Biochemist: The target is a response regulator receiver domain-containing protein from Alphaproteobacteria: MDMCDLVEEAGFEAVLARDADHAIAILTGRLDITIVFTDIDMPGSMNGLKLAAAIRERWPPIEIIITTAGLAPDLSSLPARAIFLPKPLVPDDAIRTLQTLAP

The starting nanobody, numbered sequentially, is: QVQLVESGGGLVQPGGSLRLSCAASGSISGIVLSGWYRQAPGEQRESVASMANSGNTYYADSVKGRFTISRDNAKNTVALQMNSLKPEDTAVYYCHAYVLEDRGASNYWGQGTQVTVSS

Backbone model:
Amino acid sequence: MDMCDLVEEAGFEAVLARDADHAIAILTGRLDITIVFTDIDMPGSMNGLKLAAAIRERWPPIEIIITTAGLAPDLSSLPARAIFLPKPLVPDDAIRTLQTLAP
Amino acid sequence: QVQLVESGGGLVQPGGSLRLSCAASGSISGIVLSGWYRQAPGEQRESVASMANSGNTYYADSVKGRFTISRDNAKNTVALQMNSLKPEDTAVYYCHAYVLEDRGASNYWGQGTQVTVSS
């Protein structure tokens, strides 16, 4: 996917999740995930905003990037330190954001 | 720093039109999304329309077909053309910019302009 290409161009290993539940399972089983990039409109039991809130609560150090193809939510109410990137993703914005968030 | 200055609010009869304008100044190169929010008394602030740096536009369902967001890059302004106004559009309208900074992102807001739709 184009997002995986951007993540790898920024210097990270991309790990894909099918939905929010799969993302939680990956995060529970791996200690090396540092950034979660999620779409608000992802399929599954919860949307990307609920996923982001859960991740901030359970794994506070993990950085969060949120995107959507539709009307942005109230961006001042995003989980602490979360970053929003509108679609279509501008590669320079996405890569710079990922690199800024790297440890 | 980004400064946002709105204009164009006022009182209008149902079915009328208003055009809101917002001039952005300062460190504007990092803006990735700009647009308009509104808040009626006792209500939560809601997104009305926005434009991404790609040029794509987005609208709340309640305003689709009546409101049009546009941008003049030469003047660094974003405008909201509001047609077929209804009493439920009465609110304070805020210009908004979402800006990527070196460490994170920032929301910038105008002071708000009152739009009142009443006979």

Structural biologist: All structures and binding effects here are predicted, not measured.

Biochemist: In the binder's CDR3, Arg103 grazes target Thr100, and Asn107 packs against target Leu75 and Ser76. Is R103K with N107E positive, negative or neutral for affinity?

Structural biologist: Strongly negative, the prediction says, and no reliable pose emerges. Glutamate may put an unwelcome charge against that leucine, though either replacement could be responsible.

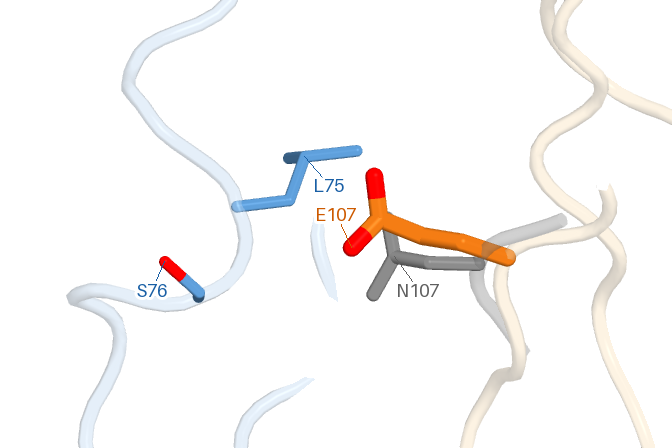
N107E beside target Leu75 and Ser76, with old side chains gray, new ones orange and target residues blue throughout. These views use one predicted model apiece and draw its polar contacts as dashes; the discussion ignores those that don't recur across predictions.

Biochemist: Binder Tyr98 in CDR3 lies against target Leu75 and Phe84, hydrogen-bonding to the latter's backbone; binder Asp102 brushes target Thr100. Would Y98H with D102Y bind less well than the parent sequence?

Structural biologist: Yes, far less well by prediction, with no dependable pose. The smaller, more polar histidine may cover that hydrophobic patch poorly.

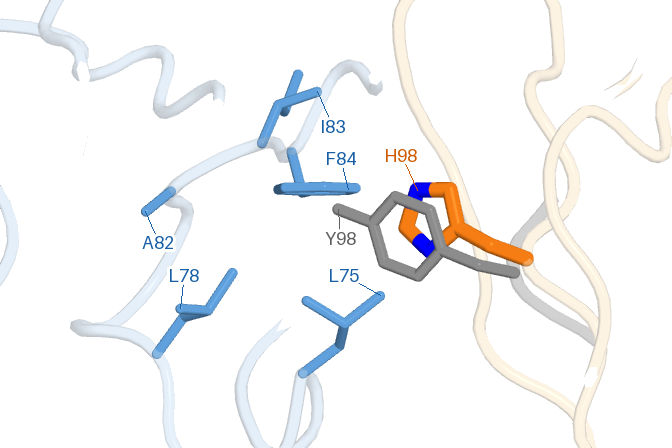
Y98H overlaid on the parent pose, near target Leu75 and Phe84.

Biochemist: Binder Asn53 in CDR2 hydrogen-bonds to target Asp93. Does N53R, with Y98R at the hydrophobic patch, make the binder stickier?

Structural biologist: No, it is predicted to be much less sticky, and its placement is uncertain. Burying arginine's charge against leucine and phenylalanine is probably costly.

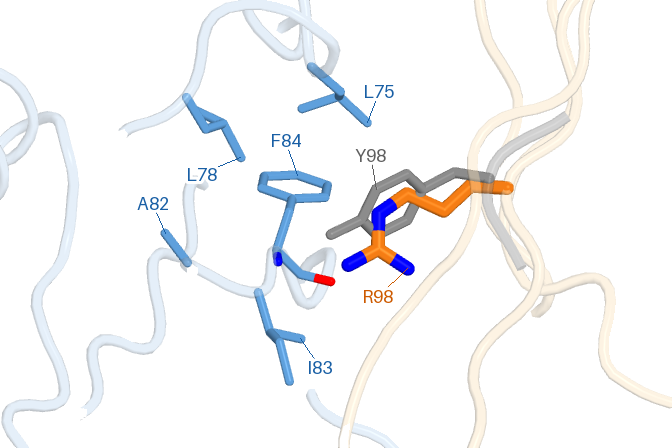
Y98R overlaid on the parent pose, near target Leu75 and Phe84.

Biochemist: Binder Ser50 in CDR2 just reaches target Leu71. Is S50T with N53R, opposite target Asp93, going to bind worse?

Structural biologist: No, better in the model, and this becomes the parent sequence. Binder Thr50 packs on target Leu71, plausibly helped by its extra methyl, and binder Arg53 forms a salt bridge with target Asp93. Either could explain the gain, which points to Y98R as the previous design's problem.

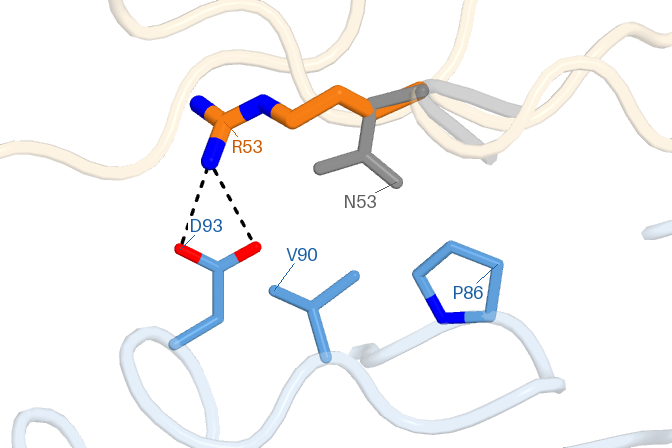
N53R with target Pro86, Val90 and Asp93.

Biochemist: Binder Val32 in CDR1 touches target Pro86. Binder Tyr58 in CDR2 covers target Ala69, Gly70 and Leu71 and hydrogen-bonds to the target's Lys87 backbone. How do you rate V32Y with Y58I?

Structural biologist: Very negative for predicted affinity, and the pose changes. Binder Tyr32 finds no steady contact, while binder Ile58 meets target Lys87 and Pro88. A short, branched side chain may fit the original loop poorly.

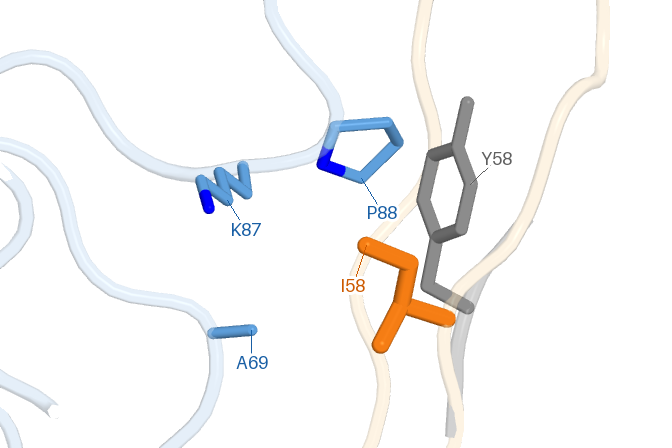
Y58I with the parent overlaid on the variant's pose, near target Ala69, Lys87 and Pro88.

Biochemist: Would R53E and Y58E, replacing the salt-bridging arginine and that same tyrosine, weaken binding?

Structural biologist: Yes, sharply, according to the prediction, which yields no trustworthy pose. One glutamate would presumably repel target Asp93, while the other would face a largely nonpolar loop.

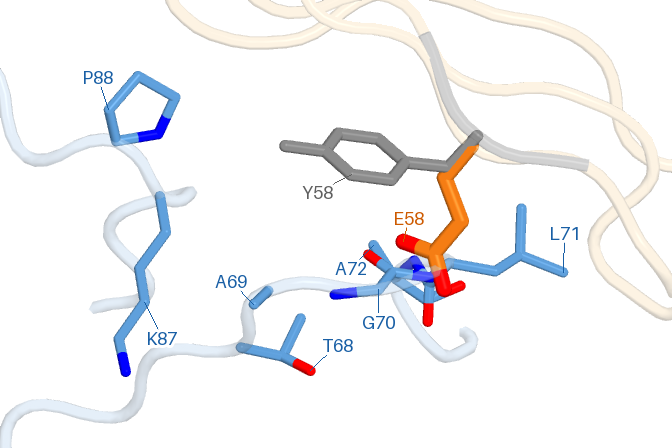
Y58E overlaid on the parent pose, near target Gly70, Leu71 and Lys87.

Biochemist: Binder Thr50 rests on target Leu71, and binder Asn107 on target Leu75 and Ser76. Does T50R with N107F make it stickier?

Structural biologist: No, modelled binding is far weaker, with no convincing pose. Both replacements add bulk, so crowding is plausible.

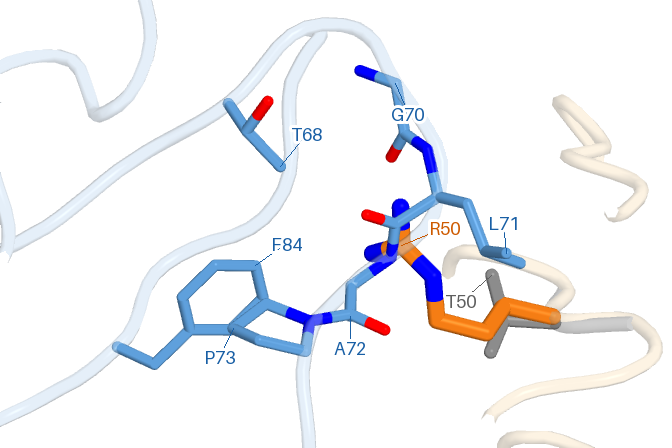
T50R overlaid on the parent pose, near target Leu71, Ala72 and Pro73.

Biochemist: Binder Tyr58 and Tyr98 lie on target Leu71 and Phe84, respectively. Is Y58R with Y98F going to bind worse?

Structural biologist: Yes, much worse in the prediction, and the pose is unresolved. Arginine may be unwelcome near target Lys87, and phenylalanine lacks tyrosine's hydroxyl; their effects can't be separated.

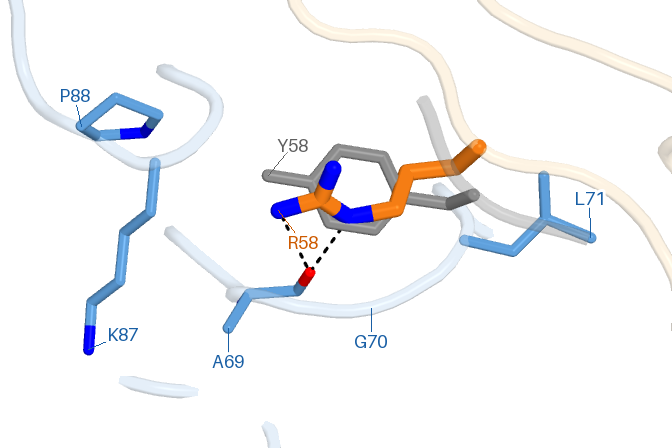
Y58R with target Gly70, Leu71 and Lys87.

Biochemist: R53N restores the original residue opposite target Asp93, and Y98L replaces the ring on target Leu75 and Phe84. Positive, negative or neutral?

Structural biologist: Heavily negative, by prediction, with no reliable pose. Asparagine supports a pose in the starting design, so I suspect the leucine: hydrophobicity alone may not suffice there.

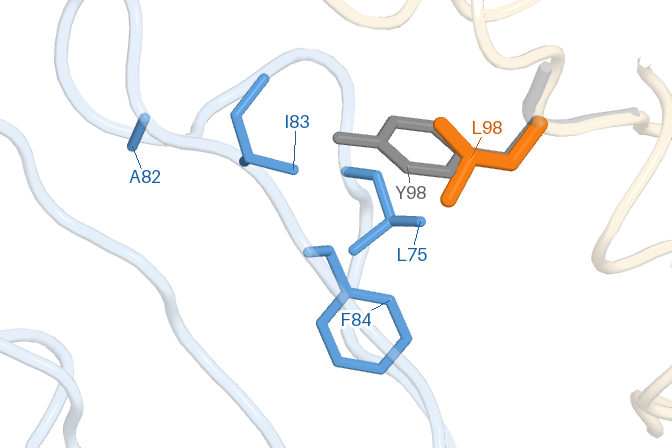
Y98L overlaid on the parent pose, near target Leu75 and Phe84.

Biochemist: Binder Ser54 in CDR2 touches target Pro88. Would S54W bind less well alongside N107S, at the contact with target Leu75 and Ser76?

Structural biologist: Yes, predicted binding drops steeply. Binder Trp54 packs on target Pro88 and Val90, but binder Ser107 has no steady partner, and hydrogen bonds from binder Tyr58 and Trp109 disappear. Those losses may outweigh the added packing.

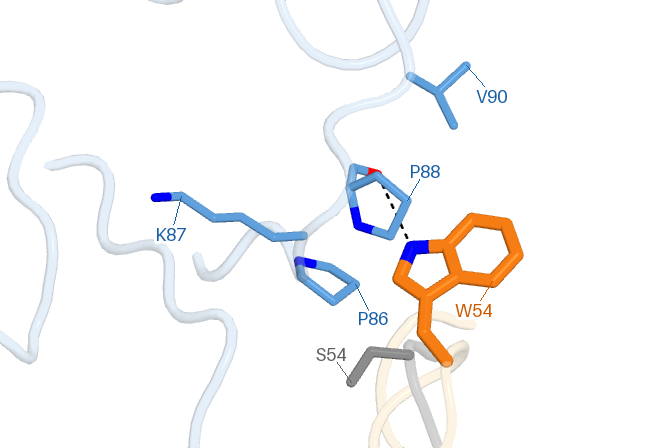
S54W with the parent overlaid on the variant's pose, near target Pro88 and Val90.

Biochemist: Binder Tyr58 spans target Ala69 through Leu71, while binder Asp102 now has no steady contact. Does Y58M with D102Y make it stickier?

Structural biologist: Yes, it is predicted to be stickier and becomes the parent sequence. Binder Met58 packs on target Gly70 and Leu71, and binder Asn56 takes over hydrogen bonding to the target's Lys87 backbone. Flexible, uncharged methionine may fit where isoleucine, glutamate and arginine struggle. Binder Tyr102 only skims target Thr100, but could contribute too; its presence here casts suspicion on Y98H earlier.

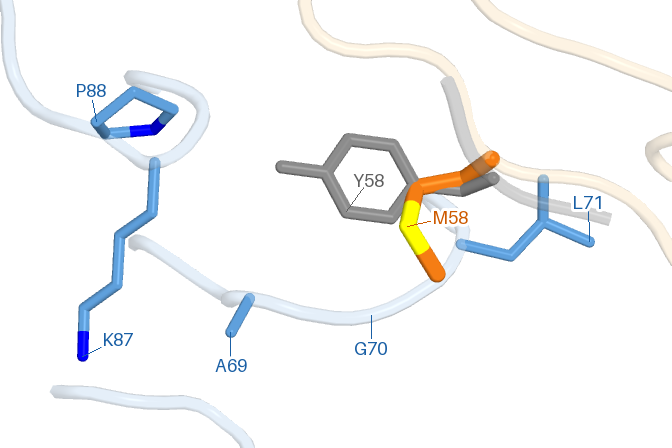
Y58M with target Gly70, Leu71 and Lys87.

Biochemist: Is T50S, against target Leu71, with Y98L, against target Leu75 and Phe84, going to bind worse?

Structural biologist: Yes, far worse in the model, without a credible pose. Serine is the starting residue, so losing the tyrosine's ring and hydroxyl again seems the likelier cause.

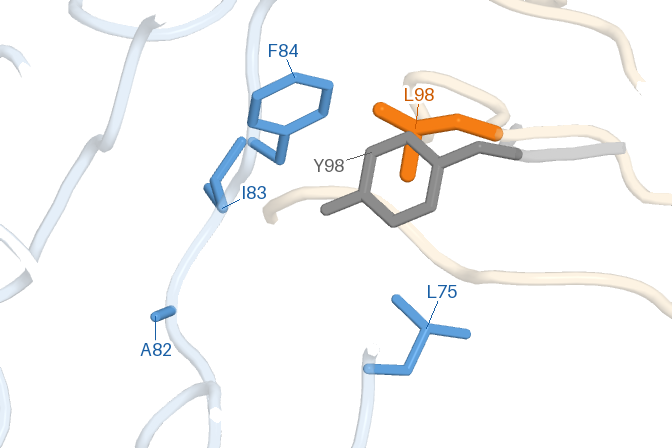
Y98L with target Leu75 and Phe84.

Biochemist: In CDR2, binder Ala52 contacts target Pro86, and binder Ser54 contacts target Pro88. How do you rate A52P with S54M?

Structural biologist: Positive, the prediction says, so both enter the parent sequence. Binder Pro52 stays on target Pro86, binder Met54 reaches target Val90, and binder Thr50 gains a hydrogen bond to the target's Ala72 backbone, although binder Leu33 and Asn56 lose contacts. Proline may stiffen the loop while methionine adds hydrophobic contact, but neither is tested alone.

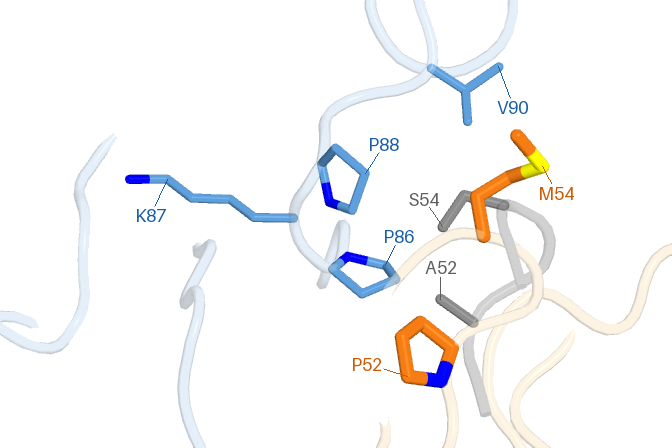
S54M and A52P with target Pro86, Pro88 and Val90.

Biochemist: Binder Leu33 in CDR1 lightly touches target Ala72, Leu75, Phe84 and Pro86; binder Arg53 pairs with target Asp93. Would L33R with R53L bind less well?

Structural biologist: Yes, much less well by prediction, and in another pose. Binder Arg33 takes over the salt bridge to target Asp93, while binder Leu53 grazes target Arg96. Moving the charge may pull the binder out of register.

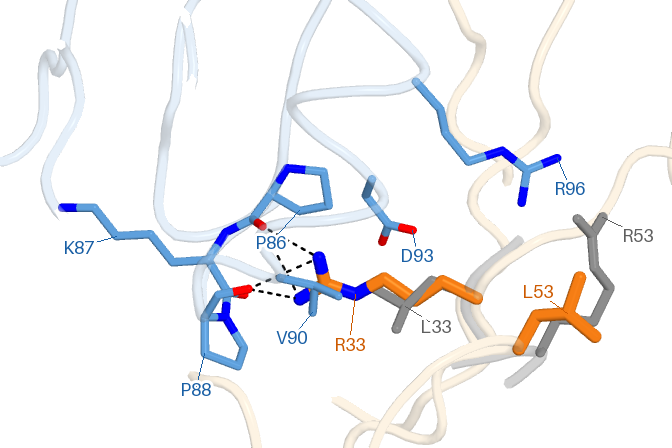
L33R and R53L with the parent overlaid on the variant's pose, near target Val90, Asp93 and Arg96.

Biochemist: Binder Gly104 in CDR3 brushes target Ile83. Does G104D, with R53L opposite target Asp93, make it stickier?

Structural biologist: No, expected binding is far weaker, and no pose is dependable. Leucine can't pair with aspartate, and replacing glycine may strain the loop.

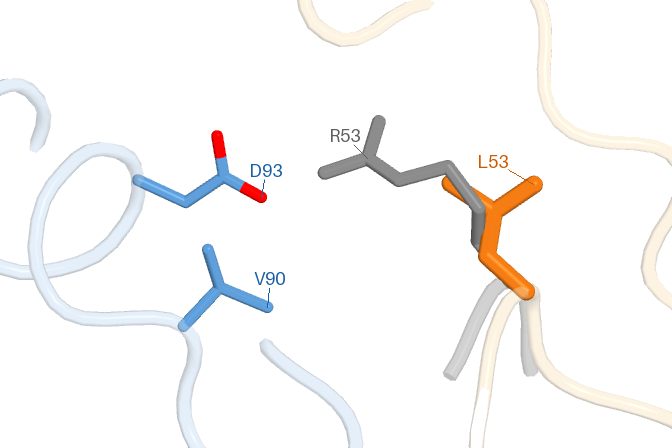
R53L overlaid on the parent pose, near target Val90 and Asp93.

Biochemist: Binder Gly55 in CDR2 skims target Pro88, and binder His96 in CDR3 packs against target Leu75. Is G55W with H96N going to bind worse?

Structural biologist: Yes, substantially worse, as modelled. Binder Trp55 gains packing on target Lys87 and Pro88, but binder Asn96 makes no steady contact, and binder Asn107 loses target Ser76. Uncovering that helix may cost more than tryptophan adds.

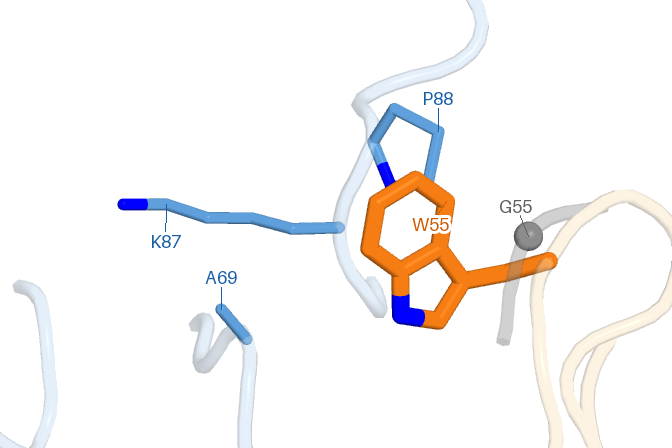
G55W with target Ala69, Lys87 and Pro88.

Biochemist: Binder Pro52 sits on target Pro86, and binder Asn107 on target Leu75 and Ser76. How do you rate P52L with N107D?

Structural biologist: Strongly negative in the prediction, with the binder docking elsewhere. Binder Leu52 meets target Leu49 and Ala53; binder Asp107 pairs with target Lys50 but approaches the like-charged target Asp21. Added bulk or charge may disfavor the original site.

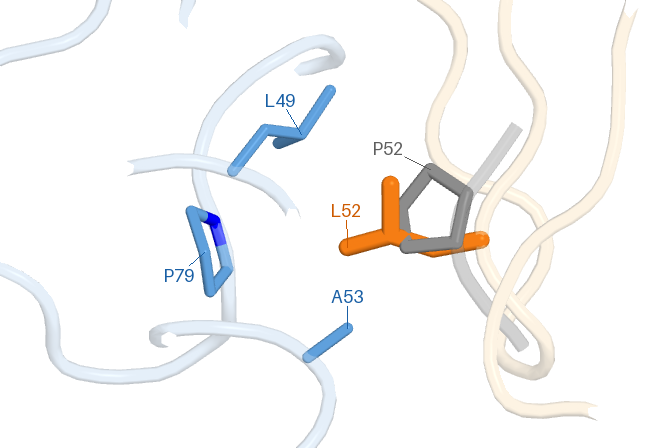
P52L with the parent overlaid on the variant's pose, near target Leu49, Ala53 and Pro79.

Biochemist: Which design is best overall?

Structural biologist: The one carrying S50T, A52P, N53R, S54M, Y58M and D102Y, predicted to bind far better than the start, with a confidently modelled interface: QVQLVESGGGLVQPGGSLRLSCAASGSISGIVLSGWYRQAPGEQRESVATMPRMGNTMYADSVKGRFTISRDNAKNTVALQMNSLKPEDTAVYYCHAYVLEYRGASNYWGQGTQVTVSS

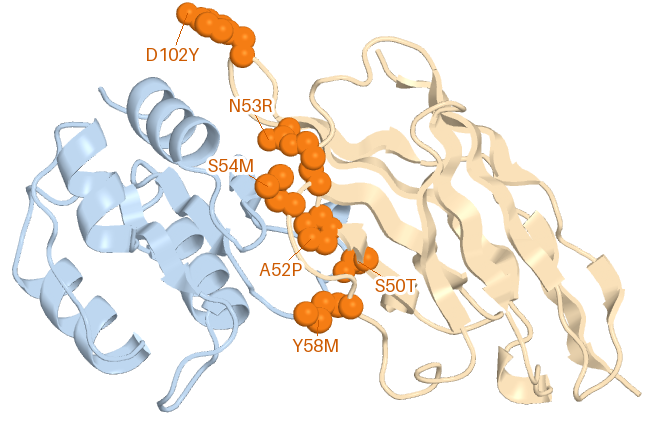
The final complex, with the target pale blue, the binder pale orange and changed side chains as orange spheres.

Biochemist: What does this target want from a binder?

Structural biologist: The predictions favor covering target Leu75 and Phe84 with binder Tyr98, with His96 and Asn107 alongside on target Leu75, and Leu100 on target Leu85. They favor arginines at binder positions 45 and 53, opposite target Asp74 and Asp93, and keeping the binder's framework contacts through Tyr37, Ser47 and Trp109.

In CDR2, they favor compact Thr50 and flexible Met58 against target Leu71, Pro52 against target Pro86, and Met54 against target Val90. They discourage replacing binder Tyr98 or Asn107, putting charge at binder positions 50 or 58, and placing an acidic or nonpolar residue at 53. Because every design pairs two replacements, these individual preferences remain inferences.